The binder covered a face of the cell shape determination protein CcmA from Cohnella, made of neighboring strands and their adjoining loops. Glycines, threonines and a few nonpolar side chains formed much of this surface, with arginines and glutamates alongside them.

Target sequence: MAEEIRRDLRMIGETSSNGGQFRHVRIVGESVLSSDVDCLKLHCTGELDINGDLKVGGLRLTGECEVKGNLDATKIGGRGEISILAGARLEEVKFTGNIDVKGDCEVGSYRGSGAFTVGGLLSAEILEITMYGPCNAKELGGGTLKIKRSRSAIFSNLIRSKHATVLNTELIEGDSIDIEHTVANVVRGNRVKVGAGCDIDRVEYRGTLQIHKSAIVREQIKL

Starting minibinder, 63 residues: GFYLDMAIIFLEEYFKAKEKREKFLRGEPEEEDKDTTDKDHKAMIEAALLLALKRFLLFLKSQ

The predicted pose of the binder on its target:
């Protein structure tokens, strides 16, 4: 069977194009792709709207990207904001800024600084987030979950509201859980560390539980 | 959310884009920029600056 031919796409300035199957996509400025996109690499500086699904090997973003459909990505890197109006399936994410997924989000590893909002389940083998803004998920699950409030001394952190830098979720379930400034109904895990600023109705743990003096845990149950 | 934080991030990207163009003009482009024209470099600098300005203005409106 002949291998499918892919072409490069360059969109510089204020441009729009149909979607399709591409090798490398380079976007600078404000661009719209009007249908589904399947590409090996996408490098965007500026603002990009994709009016369909996006399947991408590597996504590098400086700016804002909105995907109206589902996002399937092997690698995501960069700085800015990503908005996915359906679901996401991601392998490796290293991102500074905000990621918003309206549906469910499945990720291998997500290491980042900023914030996330997931409308449904965020499932991650490894989640390591330094929060600079509000984080939300209906439920959060996975292997290693480490979510901490930023302690950065950089100028921008002096202005942000502390009340806005909180993780809210109904359930956190994982093997190793290390959280700060989290409001949850249930946290369930093997090794659970409940840090400063947490307000949790019930913790269920198999191995170990550590609770910071400032944390509120209303019930704790060893399994 | 982080209007000022994002403005600062995009300002950093602006300065990085300027440095990449300076390397290009000296004949020492970075590997990732081998197929990048001077027109493209200028566009990247402008895009980053506009992102920063847009976020800073949103920050001011949120005060």
């Amino acid at each position: 069977m002949a291998e499918e031919i892919r072409r490069d796409l360059r969109m510089i300035g204020e441009t729009s194009s149909n979607g399709g199957q591409f090798r490398h996509v380079r976007i600078v400025g404000e661009s719209v792709l009007s249908s589904d996109v399947d590409c090996l690499k996408l490098h965007c500086t500026g603002e990009l709207d994709i009016n369909g699904d996006l399947k991408v090997g590597g996504l590098r973003l400086t700016g804002e990207c909105e995907v109206k459909g589902n996002l399937d990505a092997t690698k995501i890197g960069g700085r800015g904001e990503i908005s996915i109006l359906a679901g996401a399936r991601l392998e490796e994410v290293k991102f500074t800024g905000n990621i918003d997924v309206k549906g469910d989000c499945e990720v291998g590893s997500y290491r980042g600084s900023g914030a996330f909002t997931v409308g449904g389940l965020l499932s991650a083998e490894i989640l390591e987030i330094t929060m600079y803004g509000p984080c939300n998920a209906k439920e959060l699950g996975g292997g290693t979950l480490k979510i901490k409030r930023s302690r950065s001394a950089i100028f921008s952190n002096l202005i942000r509201s502390k009340h806005a830098t909180v993780l809210n979720t109904e359930l956190i379930e994982g093997d190793s859980i290390d959280i700060e400034h989290t409001v949850a109904n249930v946290v369930r895990g093997n090794r659970v560390k409940v840090g400063a600023g947490c307000d949790i109705d019930r913790v269920e743990y198999r191995g170990t539980l550590q609770i910071h003096k400032s944390a509120i845990v209303r019930e704790q149950i060893k399994l | 959310g982080f209007y000022l934080d994002m403005a600062i991030i995009f300002l950093e990207e602006y300065f990085k884009a300027k440095e990449k163009r300076e390397k290009f003009l000296r004949g020492e482009p970075e590997e990732e920029d081998k197929d990048t024209t001077d027109k493209d470099h200028k566009a990247m600098i402008e895009a980053a600056l506009l992102l920063a300005l847009k976020r800073f203005l949103l920050f001011l409106k949120s005060q």

Every structure and binding outcome here was computed, and nothing was measured.

The binder met the target with two helices and the loop preceding the first. Helix 1 ran past the target's Thr62, Arg79 and Gly80, while helix 2 reached from the target's Arg10 across Val28 and Thr45 to Glu64. Each variant was made from, and compared with, the best design at that point, called the template.

## Variant 1: F2Y/R55Y

The binder's Phe2, in the opening loop, lay against the target's Gly97, Asn98, Gly114, Ala115, Tyr132 and Gly133, and its Arg55, in helix 2, formed a salt bridge with target Glu64. Replacing both with tyrosine left the score about level, and the template was kept. Tyr2 touched the target's Asn98 and hydrogen-bonded to Glu81, while Tyr55 hydrogen-bonded to target Glu64 and Glu81. The new bonds may have offset the lost contacts.

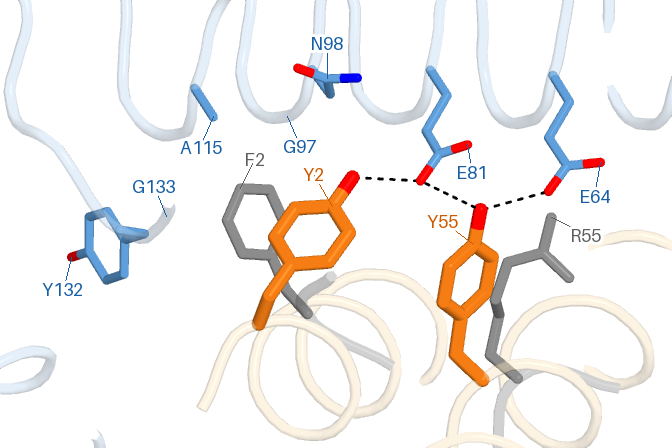
F2Y/R55Y, with old side chains in gray, new ones in orange, and target residues including Glu64, Glu81 and Asn98 in blue. These views use one predicted model apiece and draw its polar contacts as dashes; the text counts only contacts that most of the models share.

## Variant 2: F2N

Asparagine, smaller and polar, replaced the binder's Phe2 on the patch around target Gly97, Gly114 and Tyr132. The variant scored far below the template. It could not be placed reliably on the target, suggesting that the starting design depended on the ring's contacts.

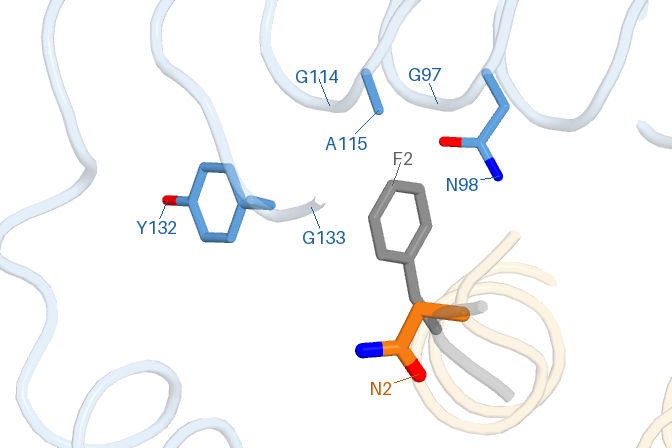
F2N beside the target's Gly97, Gly114 and Tyr132.

## Variant 3: D40Y/A47Q

Two helix 2 residues changed: Asp40, which paired with target Arg10, and Ala47, which rested on target Thr45. The combination was computed to be highly unfavorable, and no dependable binding mode emerged. Loss of the salt bridge, crowding by the longer glutamine, or both could have been responsible.

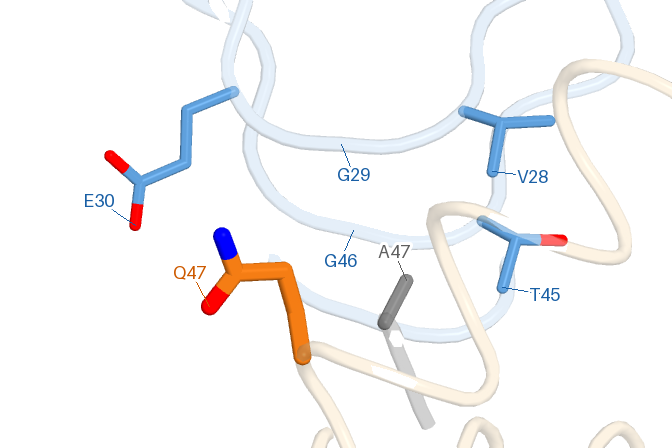
A47Q laid onto the template's pose, near the target's Val28, Glu30 and Thr45.

## Variant 4: R55D

This replacement reversed the charge of the binder's Arg55, the partner of target Glu64. It came out far behind in the prediction, with the binder's position left uncertain. A carboxylate facing a glutamate probably turned attraction into repulsion, a penalty the neutral tyrosine of variant 1 would have avoided.

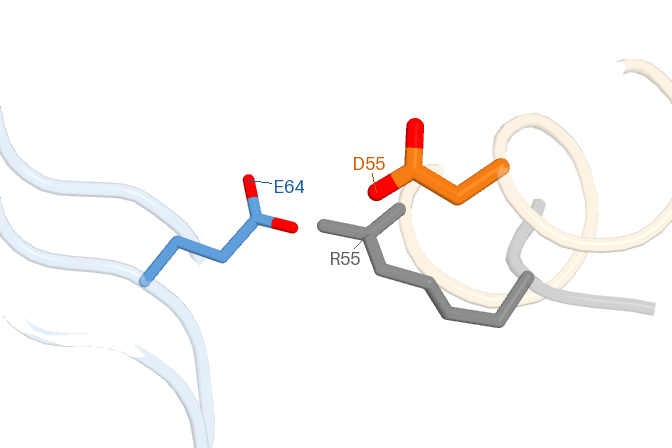
R55D laid onto the template's pose, with target Glu64.

## Variant 5: D5M/K16R

In helix 1, Asp5 only grazed the target's Tyr132, Ser156 and Asn157, and Lys16 sat near the like-charged target Arg79. With methionine and arginine in their places, the design badly underperformed in silico and gave no trustworthy complex. Arginine retained the positive charge at position 16, but the earlier contacts did not explain so large a drop.

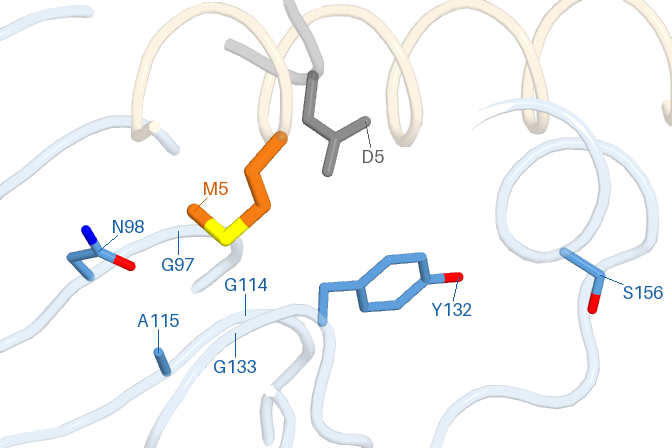
D5M near the target's Gly114, Tyr132 and Ser156.

## Variant 6: A48T

Ala48, in helix 2 of the binder, had no persistent contact with the target. The threonine variant scored above the starting design and became the template. Thr48 brushed the target's Thr45 and Thr62. Its somewhat larger side chain may have filled a little space at the interface, although such light contact was thin evidence for a mechanism.

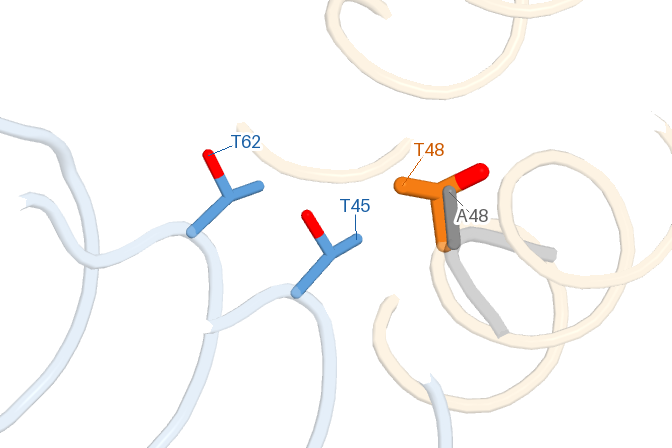
A48T with the target's Thr45 and Thr62.

## Variant 7: M6S/I9L

On helix 1 of this template, Met6 lightly touched the target's Gly80 and Gly97, and Ile9 leaned on target Arg79. Serine and leucine together came out behind, and neither was kept. Leu9 still met Arg79, but Ser6 had no lasting partner. Lost nonpolar cover over the glycines, or leucine's different shape, may have outweighed new packing of binder Phe2 on target Ala115 and binder Arg55 on target Glu64.

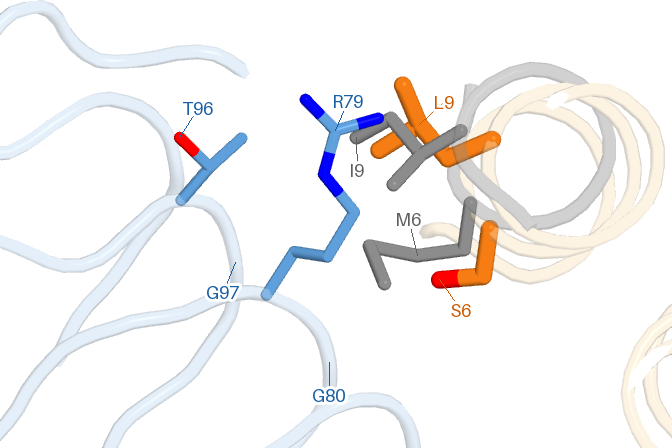
M6S/I9L beside the target's Arg79, Gly80, Thr96 and Gly97.

## Variant 8: F2N

Asparagine again replaced the binder's Phe2, which in the Thr48 template lay on the target's Gly97, Gly114 and Tyr132. This time the variant outperformed the template in silico, and F2N was carried forward with A48T. Asn2 held no regular contact, the binder shifted, and its Lys54 traded a salt bridge with target Glu64 for one with Glu30.

Only Thr48 distinguished this design from variant 2. It may have supported a placement that no longer needed the ring, so the earlier outcome did not transfer to the new background.

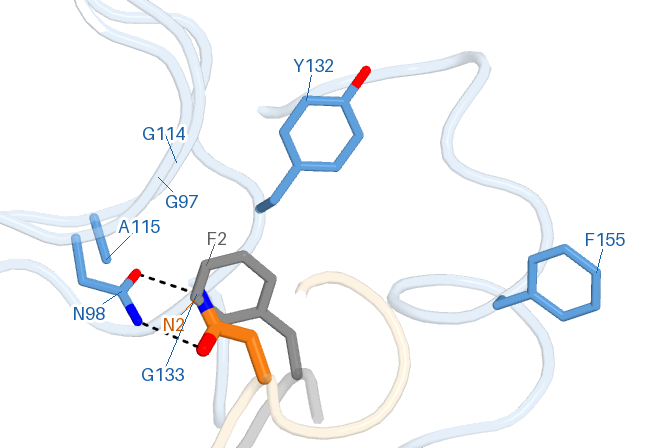
F2N near the target's Gly97, Gly114, Tyr132 and Phe155.

## Variant 9: E12Q/E32G

Two binder glutamates were replaced: Glu12 in helix 1, salt-bridged to target Arg79, and Glu32 in the connecting loop, which skimmed target Arg60. The result was inferior by the score. Gln12 hydrogen-bonded to Arg79, and Gly32 made no sustained contact. Binder Phe10 gained contact with target Thr62, while binder Lys54 lost its bridge to target Glu30. Removing negative charge near arginines was a plausible cost, as was a more flexible loop.

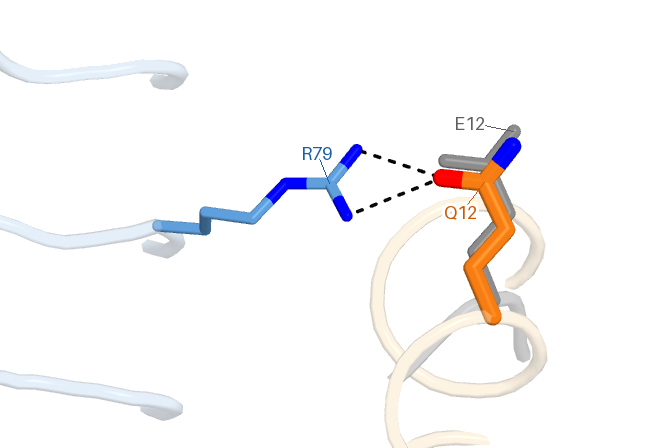
E12Q with target Arg79.

## Variant 10: M44G

The binder's Met44, in helix 2, covered target Val28. Glycine there scored far below the template, and the prediction settled on no clear arrangement. Glycine offers no side chain to bury against valine and tends to destabilize helices, so both packing and fold may have suffered.

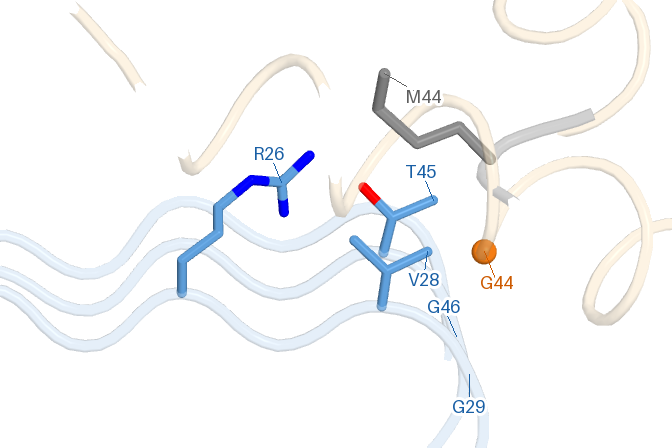
M44G laid onto the template's pose, near the target's Arg26, Val28 and Thr45.

## Variant 11: A43S

Serine added a hydroxyl to the binder's Ala43, a helix 2 residue that sat against target Ile12. This small replacement was computed to be strongly unfavorable, leaving the docking unresolved. The hydroxyl may have been forced to give up water against a nonpolar surface that offered no hydrogen bond in return.

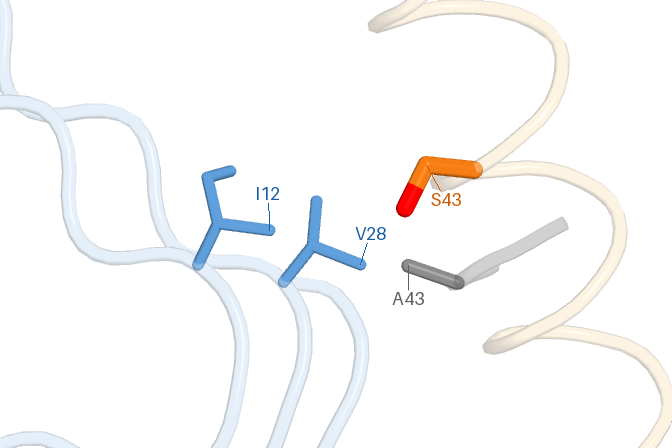
A43S beside the target's Ile12 and Val28.

## Variant 12: A47L

One turn along helix 2, Ala47 now touched target Val28. Leucine in its place came out far behind, with no credible placement of the binder. Since leucine is nonpolar, size was the likely problem: a large side chain could hold the helix away from the strands. The glutamine in variant 3 fitted that reading, though it was not tested alone.

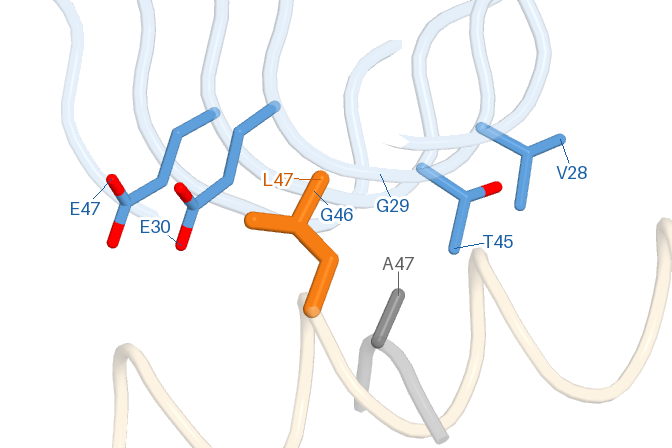
A47L laid onto the template's pose, near the target's Val28, Gly29 and Thr45.

## Variant 13: S62E

Ser62, at the end of the binder's helix 2, made no consistent contact with the target. Glutamate there scored about the same and was not adopted. It also stayed off the interface, which probably explained the indifference. Binder Lys54 switched from target Glu30 back to Glu64, suggesting that either partner would serve.

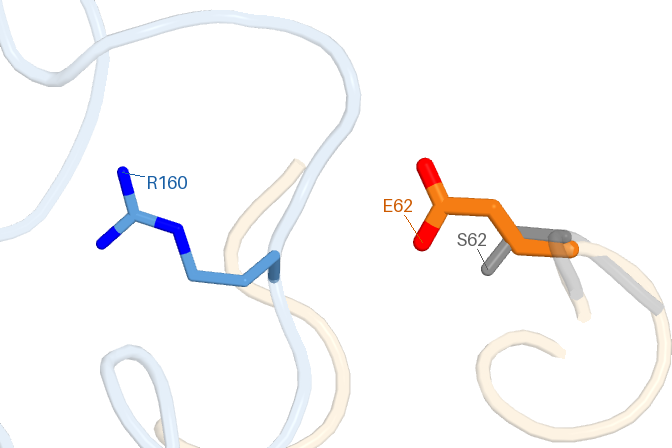
S62E with target Arg160.

## Variant 14: E13D

Aspartate shortened the binder's Glu13, which lay on target Thr62 from helix 1, while keeping its charge. The variant underperformed the template in silico. Asp13 left Thr62 to contact and salt-bridge target Arg79. The binder's Phe10 and Leu51 gained packing on Thr62, and its Arg55 on target Glu64. These gains did not account for the decline, though glutamate's longer reach and greater helix propensity might have.

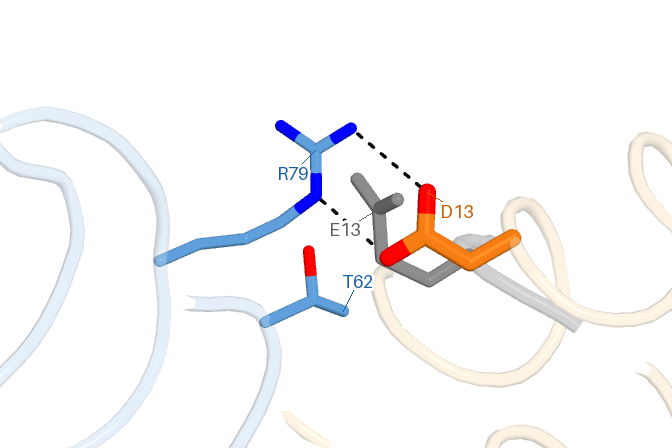
E13D with the target's Thr62 and Arg79.

## Variant 15: F10I/M44F

A nonpolar residue changed on each binder helix: Phe10, which rested on target Gly63, and Met44, on target Val28. The pair scored below the template. In a shifted pose, Ile10 only just reached the target's Thr45 and Thr62, Phe44 met target Ile12 and Arg26, and binder Ile9 picked up target Thr62. Isoleucine may have covered glycine less well than a flat ring, or Phe44 may have displaced the helix; the effects were not separated.

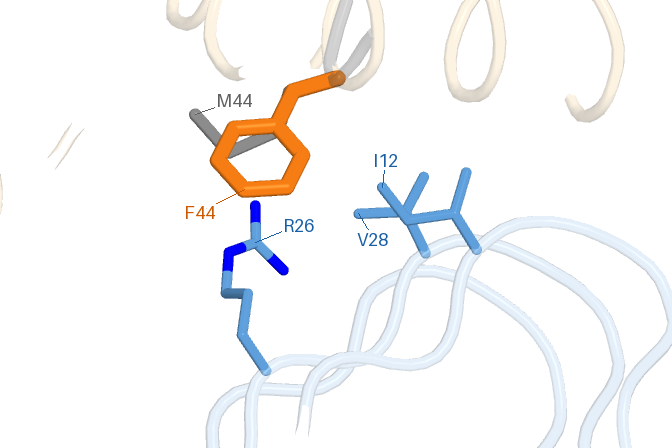
M44F with the old binder laid onto the new pose, near the target's Ile12, Arg26 and Val28.

## Variant 16: R55Y

Tyrosine replaced the binder's Arg55, still salt-bridged to target Glu64, now as the sole change. The prediction was roughly a tie, so arginine stayed. The binder adopted a different pose, in which Tyr55 lay against target Glu81 and hydrogen-bonded to it and to Asn98. As in variant 1, a neutral hydrogen-bond donor seemed acceptable near these acidic residues.

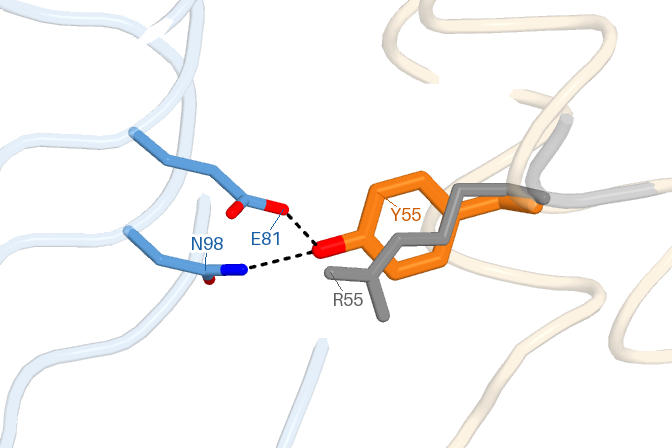
R55Y with the old binder laid onto the new pose, beside the target's Glu81 and Asn98.

## Variant 17: D40W

Tryptophan took the place of Asp40, the helix 2 partner of target Arg10. The design was far inferior by the score, and its bound position could not be established. Together with variant 3, this suggested that the site suited a small acidic residue, although lost charge and added bulk could not be told apart.

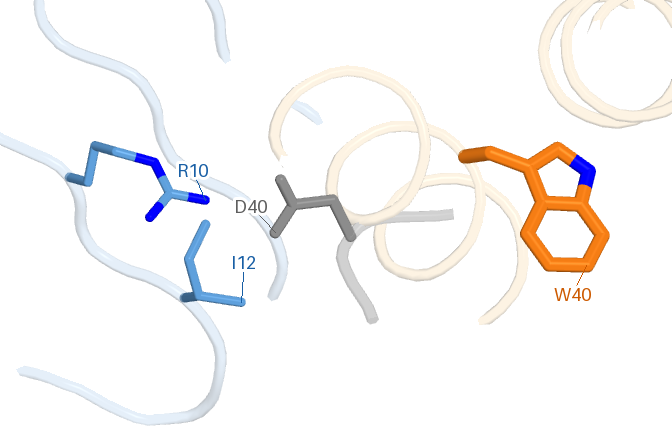
D40W laid onto the template's pose, with the target's Arg10 and Ile12.

## Variant 18: D5F/L50K

Neither Asp5 in helix 1 nor Leu50 in helix 2 kept up contact with the target in this template. With phenylalanine and lysine, respectively, the variant came out far ahead in the prediction, and both were retained. Phe5 settled against the target's Gly114, Tyr132 and Phe155, while Lys50 made only glancing contact with target Glu30. Binder Ile9 gained packing on target Thr96, and binder Lys54 moved from target Glu30 to Glu64.

The new ring covered part of the patch that Phe2 had vacated, and burial among aromatic neighbors was a plausible source of the gain. Lysine near an acidic surface may also have helped, and neither replacement was tested alone.

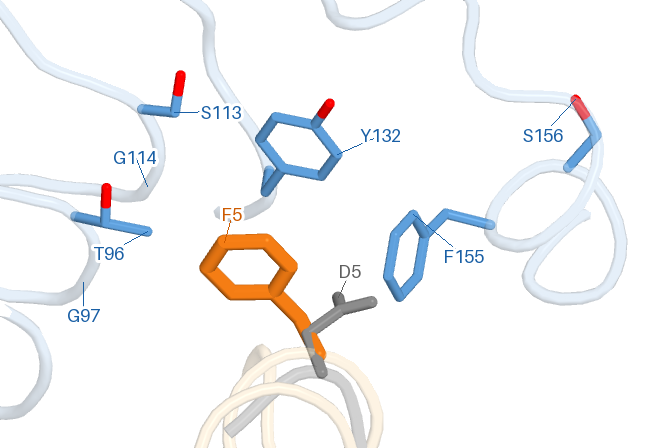
D5F near the target's Gly114, Tyr132 and Phe155.

## Final design

The best design overall was variant 18, carrying F2N/D5F/A48T/L50K. It scored far above the start, and its interface was predicted with confidence.

Final sequence: GNYLFMAIIFLEEYFKAKEKREKFLRGEPEEEDKDTTDKDHKAMIEATLKLALKRFLLFLKSQ

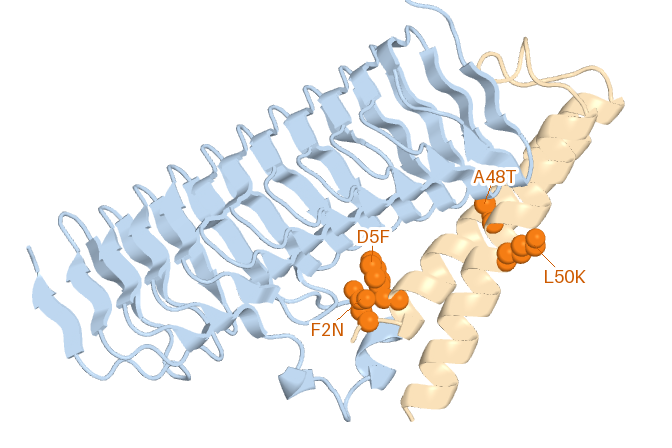
The final complex, with the target in pale blue, the binder in pale orange, and side chains that differ from the start as orange spheres.

## What the target wants

On helix 1, the predictions favored nonpolar side chains over the target's glycines, where the lack of a side chain leaves backbone open to close packing. In the final model, the binder's Phe5, Met6 and Phe10 covered target Gly114, Gly97, Gly80 and Gly63, while its Leu4 and Ile8 met target Leu158 and Phe155. Glutamates at binder positions 12 and 13 suited target Arg79. Position 2 depended on context: phenylalanine was preferred to asparagine at first, but the order reversed with Thr48 present, and Asn2 ended up hydrogen-bonded to target Asn98.

On helix 2, the predictions favored Asp40 opposite target Arg10, and alanines at 43 and 47 with Met44 over target Val28 and Thr45. The binder's Leu51 lay across target Gly46 and Gly63, and its Lys54 paired with target Glu47 and Glu64, though neither position was varied. Arginine or tyrosine served at position 55.

The replacements to avoid, by these predictions, were an acid at binder position 55, a bulky aromatic at 40, serine at 43, glycine at 44 and a large side chain at 47. Shortening the binder's Glu13 carried a smaller but clear computed cost.